# Fitting a nanobody to the helices of a decarboxylase

Let us begin with one glutamate. It sits on a helix of our target, 2-oxo-4-hydroxy-4-carboxy-5-ureidoimidazoline decarboxylase from Verrucomicrobiota, and a loop of our starting nanobody curls around it. Every structure and verdict here is a prediction model's reading of the interface, and none comes from the bench.

The target: MISLSELNNLNTSAYVDALESLYEYSPWVVERSAASRPFTSIKSMQATLEGVIYAASDEEQLNLLVSHPDLAAKIEEISKLTDFSQSEQSRAGFASLPQDTLVAFRATLGAYREKFSHPFILCVSEHSAQEAIPILEARLQSSPKSERMACLAQVGRIGWHRLIQLVKS

The starting binder: QVQLVETGGGLVQAGGSLRLSCATSGFTFSAPLMGWYRQAPGKERELVASILLLGSTKYADSVKGRFTISRDNAKNTISLEMNSLKPDDTAVYYCNIEDLAKGGEENWGQGTQVTVSS

Predicted starting complex, target first:
Amino acid sequence: MISLSELNNLNTSAYVDALESLYEYSPWVVERSAASRPFTSIKSMQATLEGVIYAASDEEQLNLLVSHPDLAAKIEEISKLTDFSQSEQSRAGFASLPQDTLVAFRATLGAYREKFSHPFILCVSEHSAQEAIPILEARLQSSPKSERMACLAQVGRIGWHRLIQLVKS
Amino acid sequence: QVQLVETGGGLVQAGGSLRLSCATSGFTFSAPLMGWYRQAPGKERELVASILLLGSTKYADSVKGRFTISRDNAKNTISLEMNSLKPDDTAVYYCNIEDLAKGGEENWGQGTQVTVSS
Repeated sequence: MISLSELNNLNTSAYVDALESLYEYSPWVVERSAASRPFTSIKSMQATLEGVIYAASDEEQLNLLVSHPDLAAKIEEISKLTDFSQSEQSRAGFASLPQDTLVAFRATLGAYREKFSHPFILCVSEHSAQEAIPILEARLQSSPKSERMACLAQVGRIGWHRLIQLVKS
Repeated sequence: QVQLVETGGGLVQAGGSLRLSCATSGFTFSAPLMGWYRQAPGKERELVASILLLGSTKYADSVKGRFTISRDNAKNTISLEMNSLKPDDTAVYYCNIEDLAKGGEENWGQGTQVTVSS
């Protein structure tokens, strides 16, 4: 972990390198936040990072979403598990879902990707697998504009959980 | 070719129950939204209930608590259990399927008459 004080005193290149894992396919989020230093709290730092994302162009936001790790691929790996002794637990408990439910969930994630042209994005550390099911189906019925905002909000939640693992105040 | 066949309509007294069934075939949809609509004489067709692949449902306010939609993915059927029927429920009931992934084309059955007498 690195302190907030240390981050505030790094040169810009070192600052970006220290936070590389936050938005690894969209380093511009961290890069644009550097000018807002010094940060007074981890919460204010998170607000700045979210603000960079919300102020970004439609194309930049779409690229952020498209590059996000694909939950459908993660579910496919889980569905091949034959032994519970592989005890690296998914935080959301996807390994505990019935196989038929996993197959249907993967199919629905595929339909989501076909409709919106980017992966379904959900902060799985905040939701059980059982909770993700009705969320996915509700989001599948959303307008493109409403879904964009929901996805950016979830990126923010994922970023928050990564930030509190990297940074101490 | 998509085919939708409704059954189970009929005449029933107010307060009674009916179960509608829709056999579906001839489709390969990645996100089928399936549902029941109804049309009373002189009125527009309206959504009664819909259901998604993983079981999420939506109901018209006028039927909430009285009607239950369900699906059997193995048999490619959807059902509408209608309880506490009222004369205002009198209509032709239609089964419908739409692919949410692609949007656009809706597929309709021929309908089944439900008549609720006082």

Counting sequentially along each chain, with no antibody numbering scheme, that glutamate is Glu137. In the binder's CDR2 loop, Leu52, Leu53, Leu54 and Ser56 all touch it, while CDR3 reaches the target's Ala111, Glu114 and Leu140. All substitutions are in the binder, and each mutant is built from and compared with the best design so far, which I call the reference.

## 1. Positions 31 and 55

We change alanine 31 to methionine in CDR1 and glycine 55 to asparagine in CDR2. The alanine grazes target Ala111 and Leu140, and the glycine grazes Glu137. The pair is predicted to impair binding, so we drop it. The model cannot place this mutant reliably, and we cannot tell which substitution is responsible.

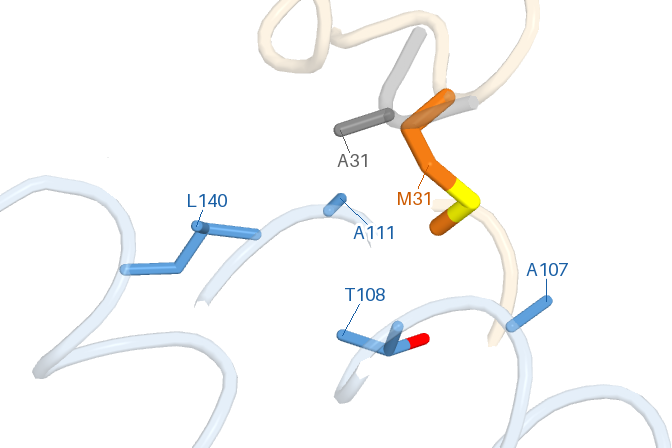
Alanine 31 to methionine near Ala107, Thr108, Ala111 and Leu140, with the old side chain gray, the new one orange and these target residues blue. Each close-up shows one of several predicted models, with close polar atoms joined by dashes; some don't hold up in repeat predictions, and the text doesn't count them.

## 2. Position 56

Next comes serine 56 to lysine. The serine rests against target Glu137 and hydrogen-bonds to it through both backbone and side chain. By the model, this mutant is less likely to bind, and serine stays. No dependable pose emerges, but an opposite charge is probably a poor replacement for a small, well-placed hydroxyl.

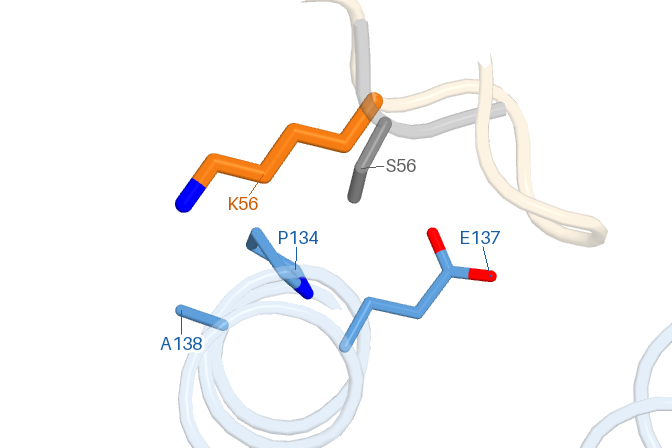
Serine 56 to lysine, overlaid on the reference pose beside target Pro134, Glu137 and Ala138.

## 3. Positions 30, 33 and 54

Now we combine serine 30 to asparagine, leucine 33 to isoleucine and leucine 54 to methionine. In CDR1, Ser30 brushes target Ala107 and Ala111, and Leu33 has no lasting contact. Leu54 lies against target Ala104, Phe105, Ile133 and Glu137.

The trio is predicted to improve binding and enters the reference. Met54 keeps those contacts and a backbone hydrogen bond to Glu137, and adds target Thr108. Asn30 makes no stable contact, and Ile33 skims target Gln141. Elsewhere, binder Pro32 settles on target Ala111, while binder Ala101 leaves Ala111 and Glu114. Flexible methionine may fit this largely nonpolar patch better, though we cannot credit it alone.

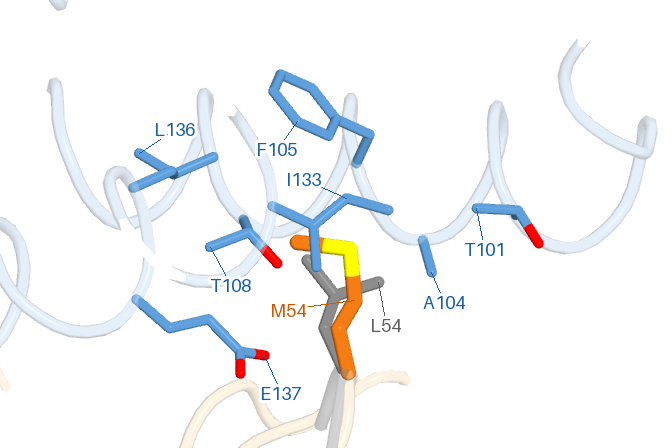
Leucine 54 to methionine among target Ala104, Phe105, Thr108, Ile133 and Glu137.

## 4. Position 52

Consider leucine 52 to proline, where the leucine leans on target Glu137 and Gln141. The model finds this mutant far less likely to bind, and we keep leucine. Without a trustworthy pose, I can only infer that proline sacrifices packing or distorts the loop.

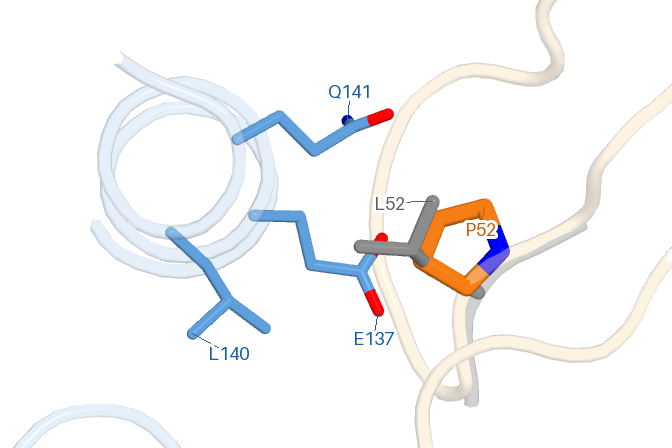
Leucine 52 to proline, overlaid on the reference pose beside target Glu137, Leu140 and Gln141.

## 5. Positions 52 and 100

Here leucine 52 to proline comes with leucine 100 to glutamine in CDR3. Leu52 contacts target Glu137 and Gln141, while Leu100, initially against target Leu140, now has no steady partner. Predicted binding falls sharply, and the reference stands. The placement is uncertain, but proline alone could explain the loss.

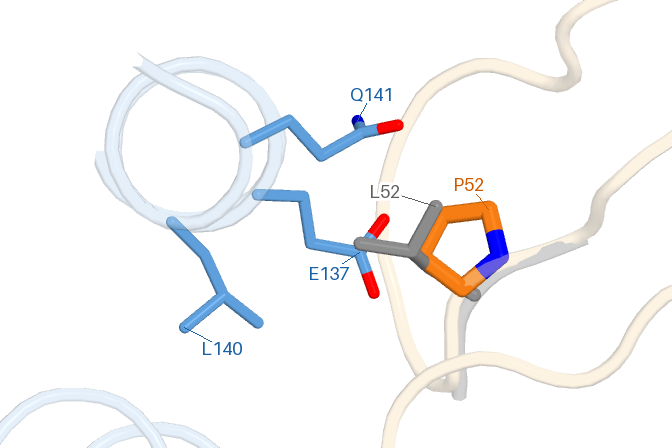
Leucine 52 to proline in the double mutant, overlaid on the reference pose near target Glu137, Leu140 and Gln141.

## 6. Positions 52, 54 and 56

This mutant takes leucine 52 to histidine, methionine 54 to isoleucine and serine 56 to proline. All three original residues touch target Glu137. The set is predicted to impair binding severely and is discarded. Its contacts are unresolved, although proline has neither serine's hydroxyl nor its backbone NH, which plausibly contributes.

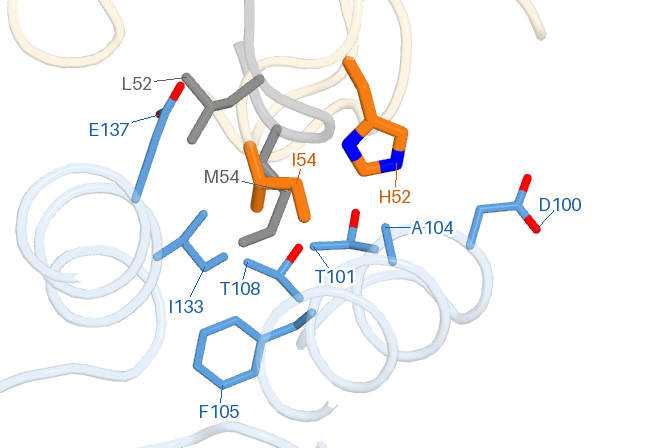
Methionine 54 to isoleucine and leucine 52 to histidine, with target Ala104, Phe105, Thr108, Ile133 and Glu137.

## 7. Position 52

What about leucine 52 to glutamate, at the contact with target Glu137 and Gln141? Binding becomes far less likely, by the model, so leucine remains. There is no firm pose to inspect, but replacing a hydrophobic neighbour of Glu137 with another negative charge probably causes repulsion.

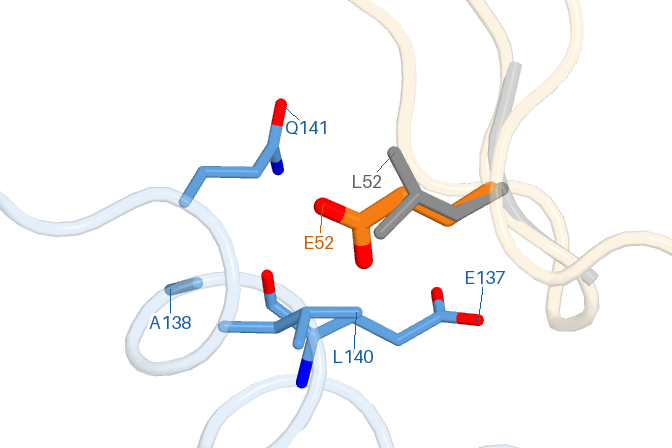
Leucine 52 to glutamate, overlaid on the reference pose beside target Glu137, Ala138, Leu140 and Gln141.

## 8. Positions 54 and 55

We turn methionine 54 to phenylalanine and glycine 55 to phenylalanine. Met54 occupies the patch around target Phe105 and Ile133, and in this reference the Gly55 backbone hydrogen-bonds to Glu137. The model predicts a large loss of binding, and neither is kept. It settles on no pose, perhaps because two adjacent rings crowd the loop.

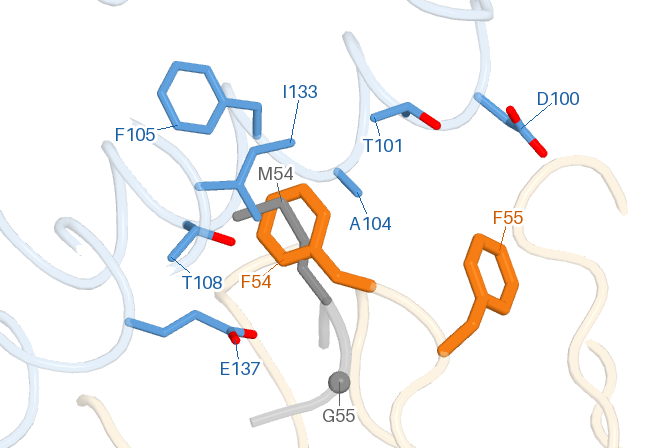
Methionine 54 and glycine 55 to phenylalanine, near target Ala104, Phe105, Ile133 and Glu137.

## 9. Position 32

Back in CDR1, proline 32 to leucine replaces a residue resting on target Ala111 and Leu140. Predicted binding is essentially unchanged, and the reference keeps proline. Leu32 holds no steady contact, but binder Ala101 regains target Ala111 and Glu114, so one loop may compensate for the other.

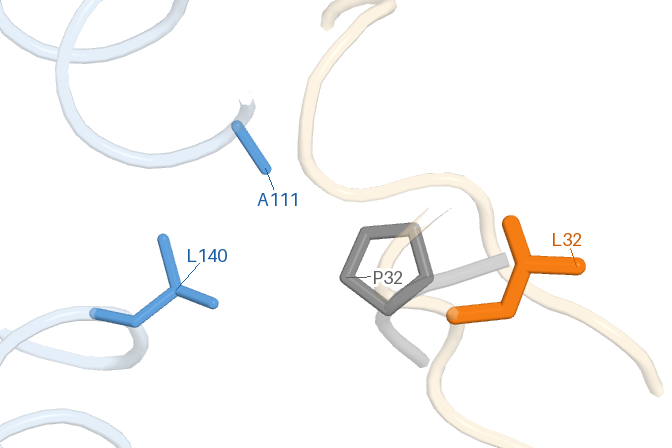
Proline 32 to leucine beside target Ala111 and Leu140.

## 10. Position 100

Now take leucine 100 to phenylalanine, where the leucine has no persistent contact. This mutant is more likely to bind, by the model, and becomes the reference. Phe100 lies against target Ala111, Lys115 and Leu140. The broad ring probably spans a surface that leucine covers poorly, including the hydrocarbon stretch of the lysine.

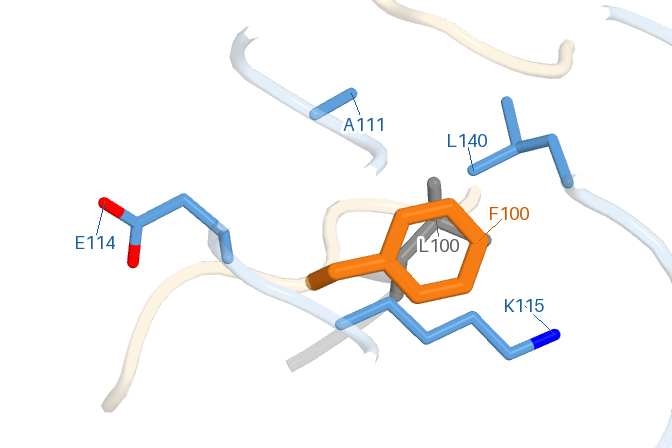
Leucine 100 to phenylalanine among target Ala111, Glu114, Lys115 and Leu140.

## 11. Position 58

In CDR2, lysine 58 to asparagine alters a residue that only brushes target Gln141. The substitution is predicted to improve binding, and we carry it forward. Asn58 hydrogen-bonds to Gln141, suggesting that a short amide meets this partner more readily than a long, mobile lysine does.

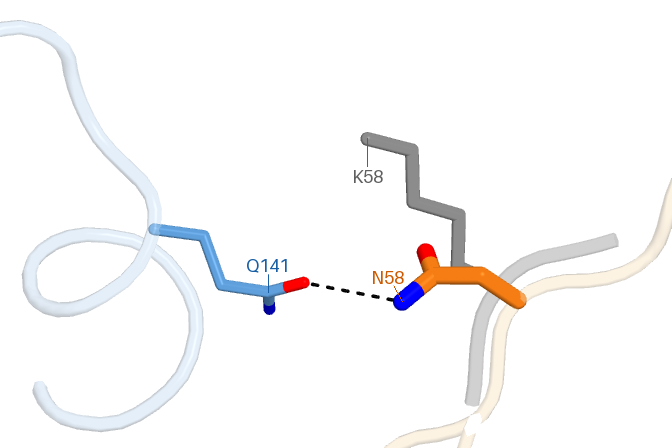
Lysine 58 to asparagine beside target Gln141.

## 12. Positions 34 and 55

We pair methionine 34 to tryptophan in CDR1 with glycine 55 to glutamine. Met34 has no stable target contact, and Gly55 now just grazes target Glu137. The model rates this mutant more likely to bind, so both join the reference. Trp34 still lacks a steady contact and Gln55 still only grazes Glu137, leaving the gain unexplained. We do learn that position 55 need not be glycine.

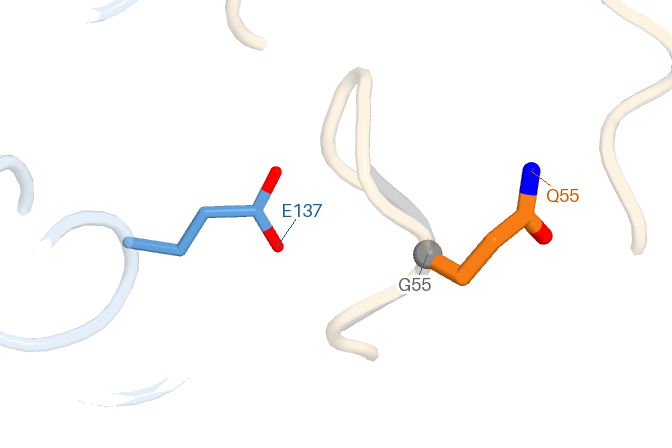
Glycine 55 to glutamine beside target Glu137.

## 13. Positions 56 and 100

Next are serine 56 to glutamine and phenylalanine 100 to valine. The serine hydrogen-bonds to target Glu137, and the ring now covers target Glu114 as well as Ala111, Lys115 and Leu140. Together they are predicted to impair binding greatly, and we keep neither. The pose is uncertain, but glutamine may be too long, valine too short, or both.

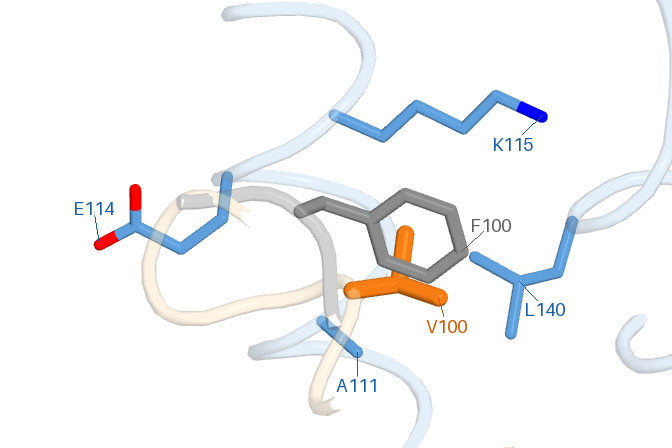
Phenylalanine 100 to valine, overlaid on the reference pose near target Ala111, Glu114, Lys115 and Leu140.

## 14. Positions 52, 53 and 58

Here we have leucine 52 to isoleucine, leucine 53 to alanine and asparagine 58 to aspartate. Leu52 touches target Glu137 and Gln141, Leu53 meets target Ala104 and bonds to Glu137 through its backbone, and Asn58 bonds to Gln141. By the model, binding is much less likely, so the reference holds. With no reliable structure, lost packing and a new negative charge near Glu137 are both possible causes.

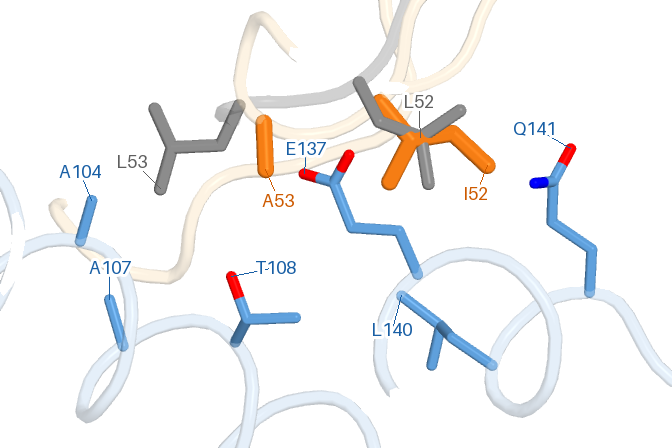
Leucine 53 to alanine and leucine 52 to isoleucine, overlaid on the reference pose near target Ala104, Thr108, Glu137 and Gln141.

## 15. Position 100

Phenylalanine 100 to methionine changes only the side chain lying on target Ala111, Glu114, Lys115 and Leu140. Predicted binding drops steeply, and phenylalanine stays. The model offers no convincing pose. I infer that hydrophobicity alone is insufficient here and that the flat, rigid ring matters.

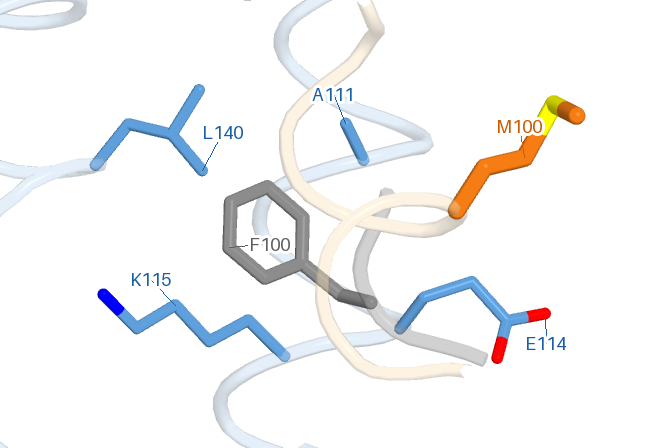
Phenylalanine 100 to methionine, overlaid on the reference pose near target Ala111, Glu114, Lys115 and Leu140.

## 16. Positions 52, 56 and 100

This mutant combines leucine 52 to isoleucine, serine 56 to asparagine and phenylalanine 100 to tyrosine. The leucine and serine touch target Glu137, and the ring sits by target Ala111 and Leu140. The model judges it far less likely to bind, and we set it aside. No clear pose singles out a cause, but the result suggests that even chemically similar replacements can spoil a close fit.

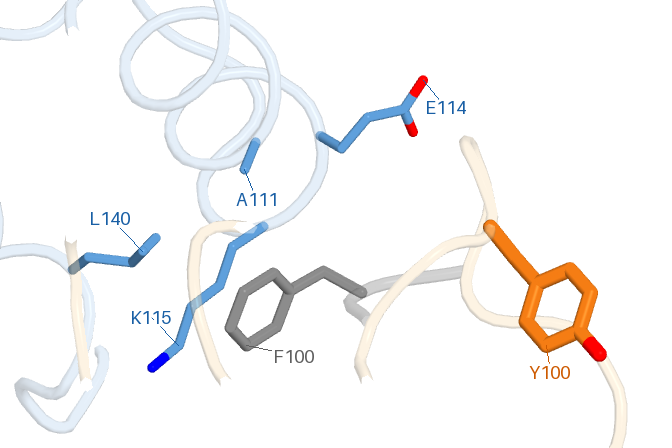
Phenylalanine 100 to tyrosine, overlaid on the reference pose near target Ala111, Glu114, Lys115 and Leu140.

## What the predictions favor

The best design is mutant 12, which also inherits the substitutions of mutants 3, 10 and 11. The model is confident of its interface and finds it far more likely to bind than the starting nanobody.

Its sequence: QVQLVETGGGLVQAGGSLRLSCATSGFTFNAPIWGWYRQAPGKERELVASILLMQSTNYADSVKGRFTISRDNAKNTISLEMNSLKPDDTAVYYCNIEDFAKGGEENWGQGTQVTVSS

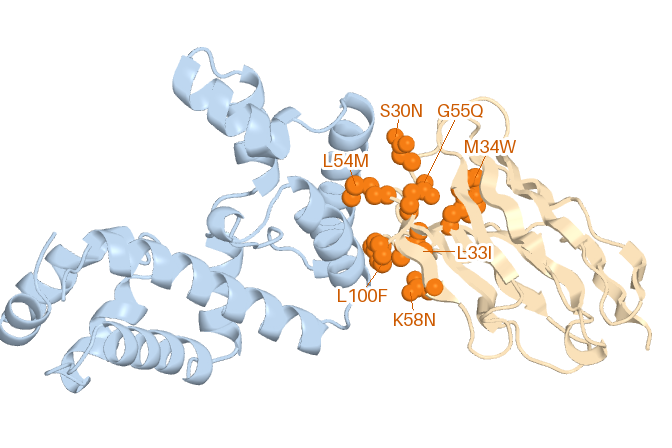
The whole final complex, with the target pale blue, the binder pale orange and the side chains that differ from the start as orange spheres.

So what does this target want? The predictions favor a CDR2 that surrounds target Glu137 with hydrogen bonds from the backbone of binder positions 53, 54 and 56 and from the Ser56 hydroxyl. Around these, they favor leucines at 52 and 53, a flexible hydrophobic residue such as Met54 against target Phe105 and Ile133, and a short amide at 58 for target Gln141. In CDR3, they favor phenylalanine at 100, across target Ala111, Glu114, Lys115 and Leu140.

Single substitutions argue against proline or glutamate at binder position 52, lysine at 56 and methionine at 100. The evidence at 53 and 54 is weaker, because those positions change only alongside others. Above all, the predictions favor preserving the binder's Leu52 and Ser56, since every mutant that alters either is predicted to bind less well.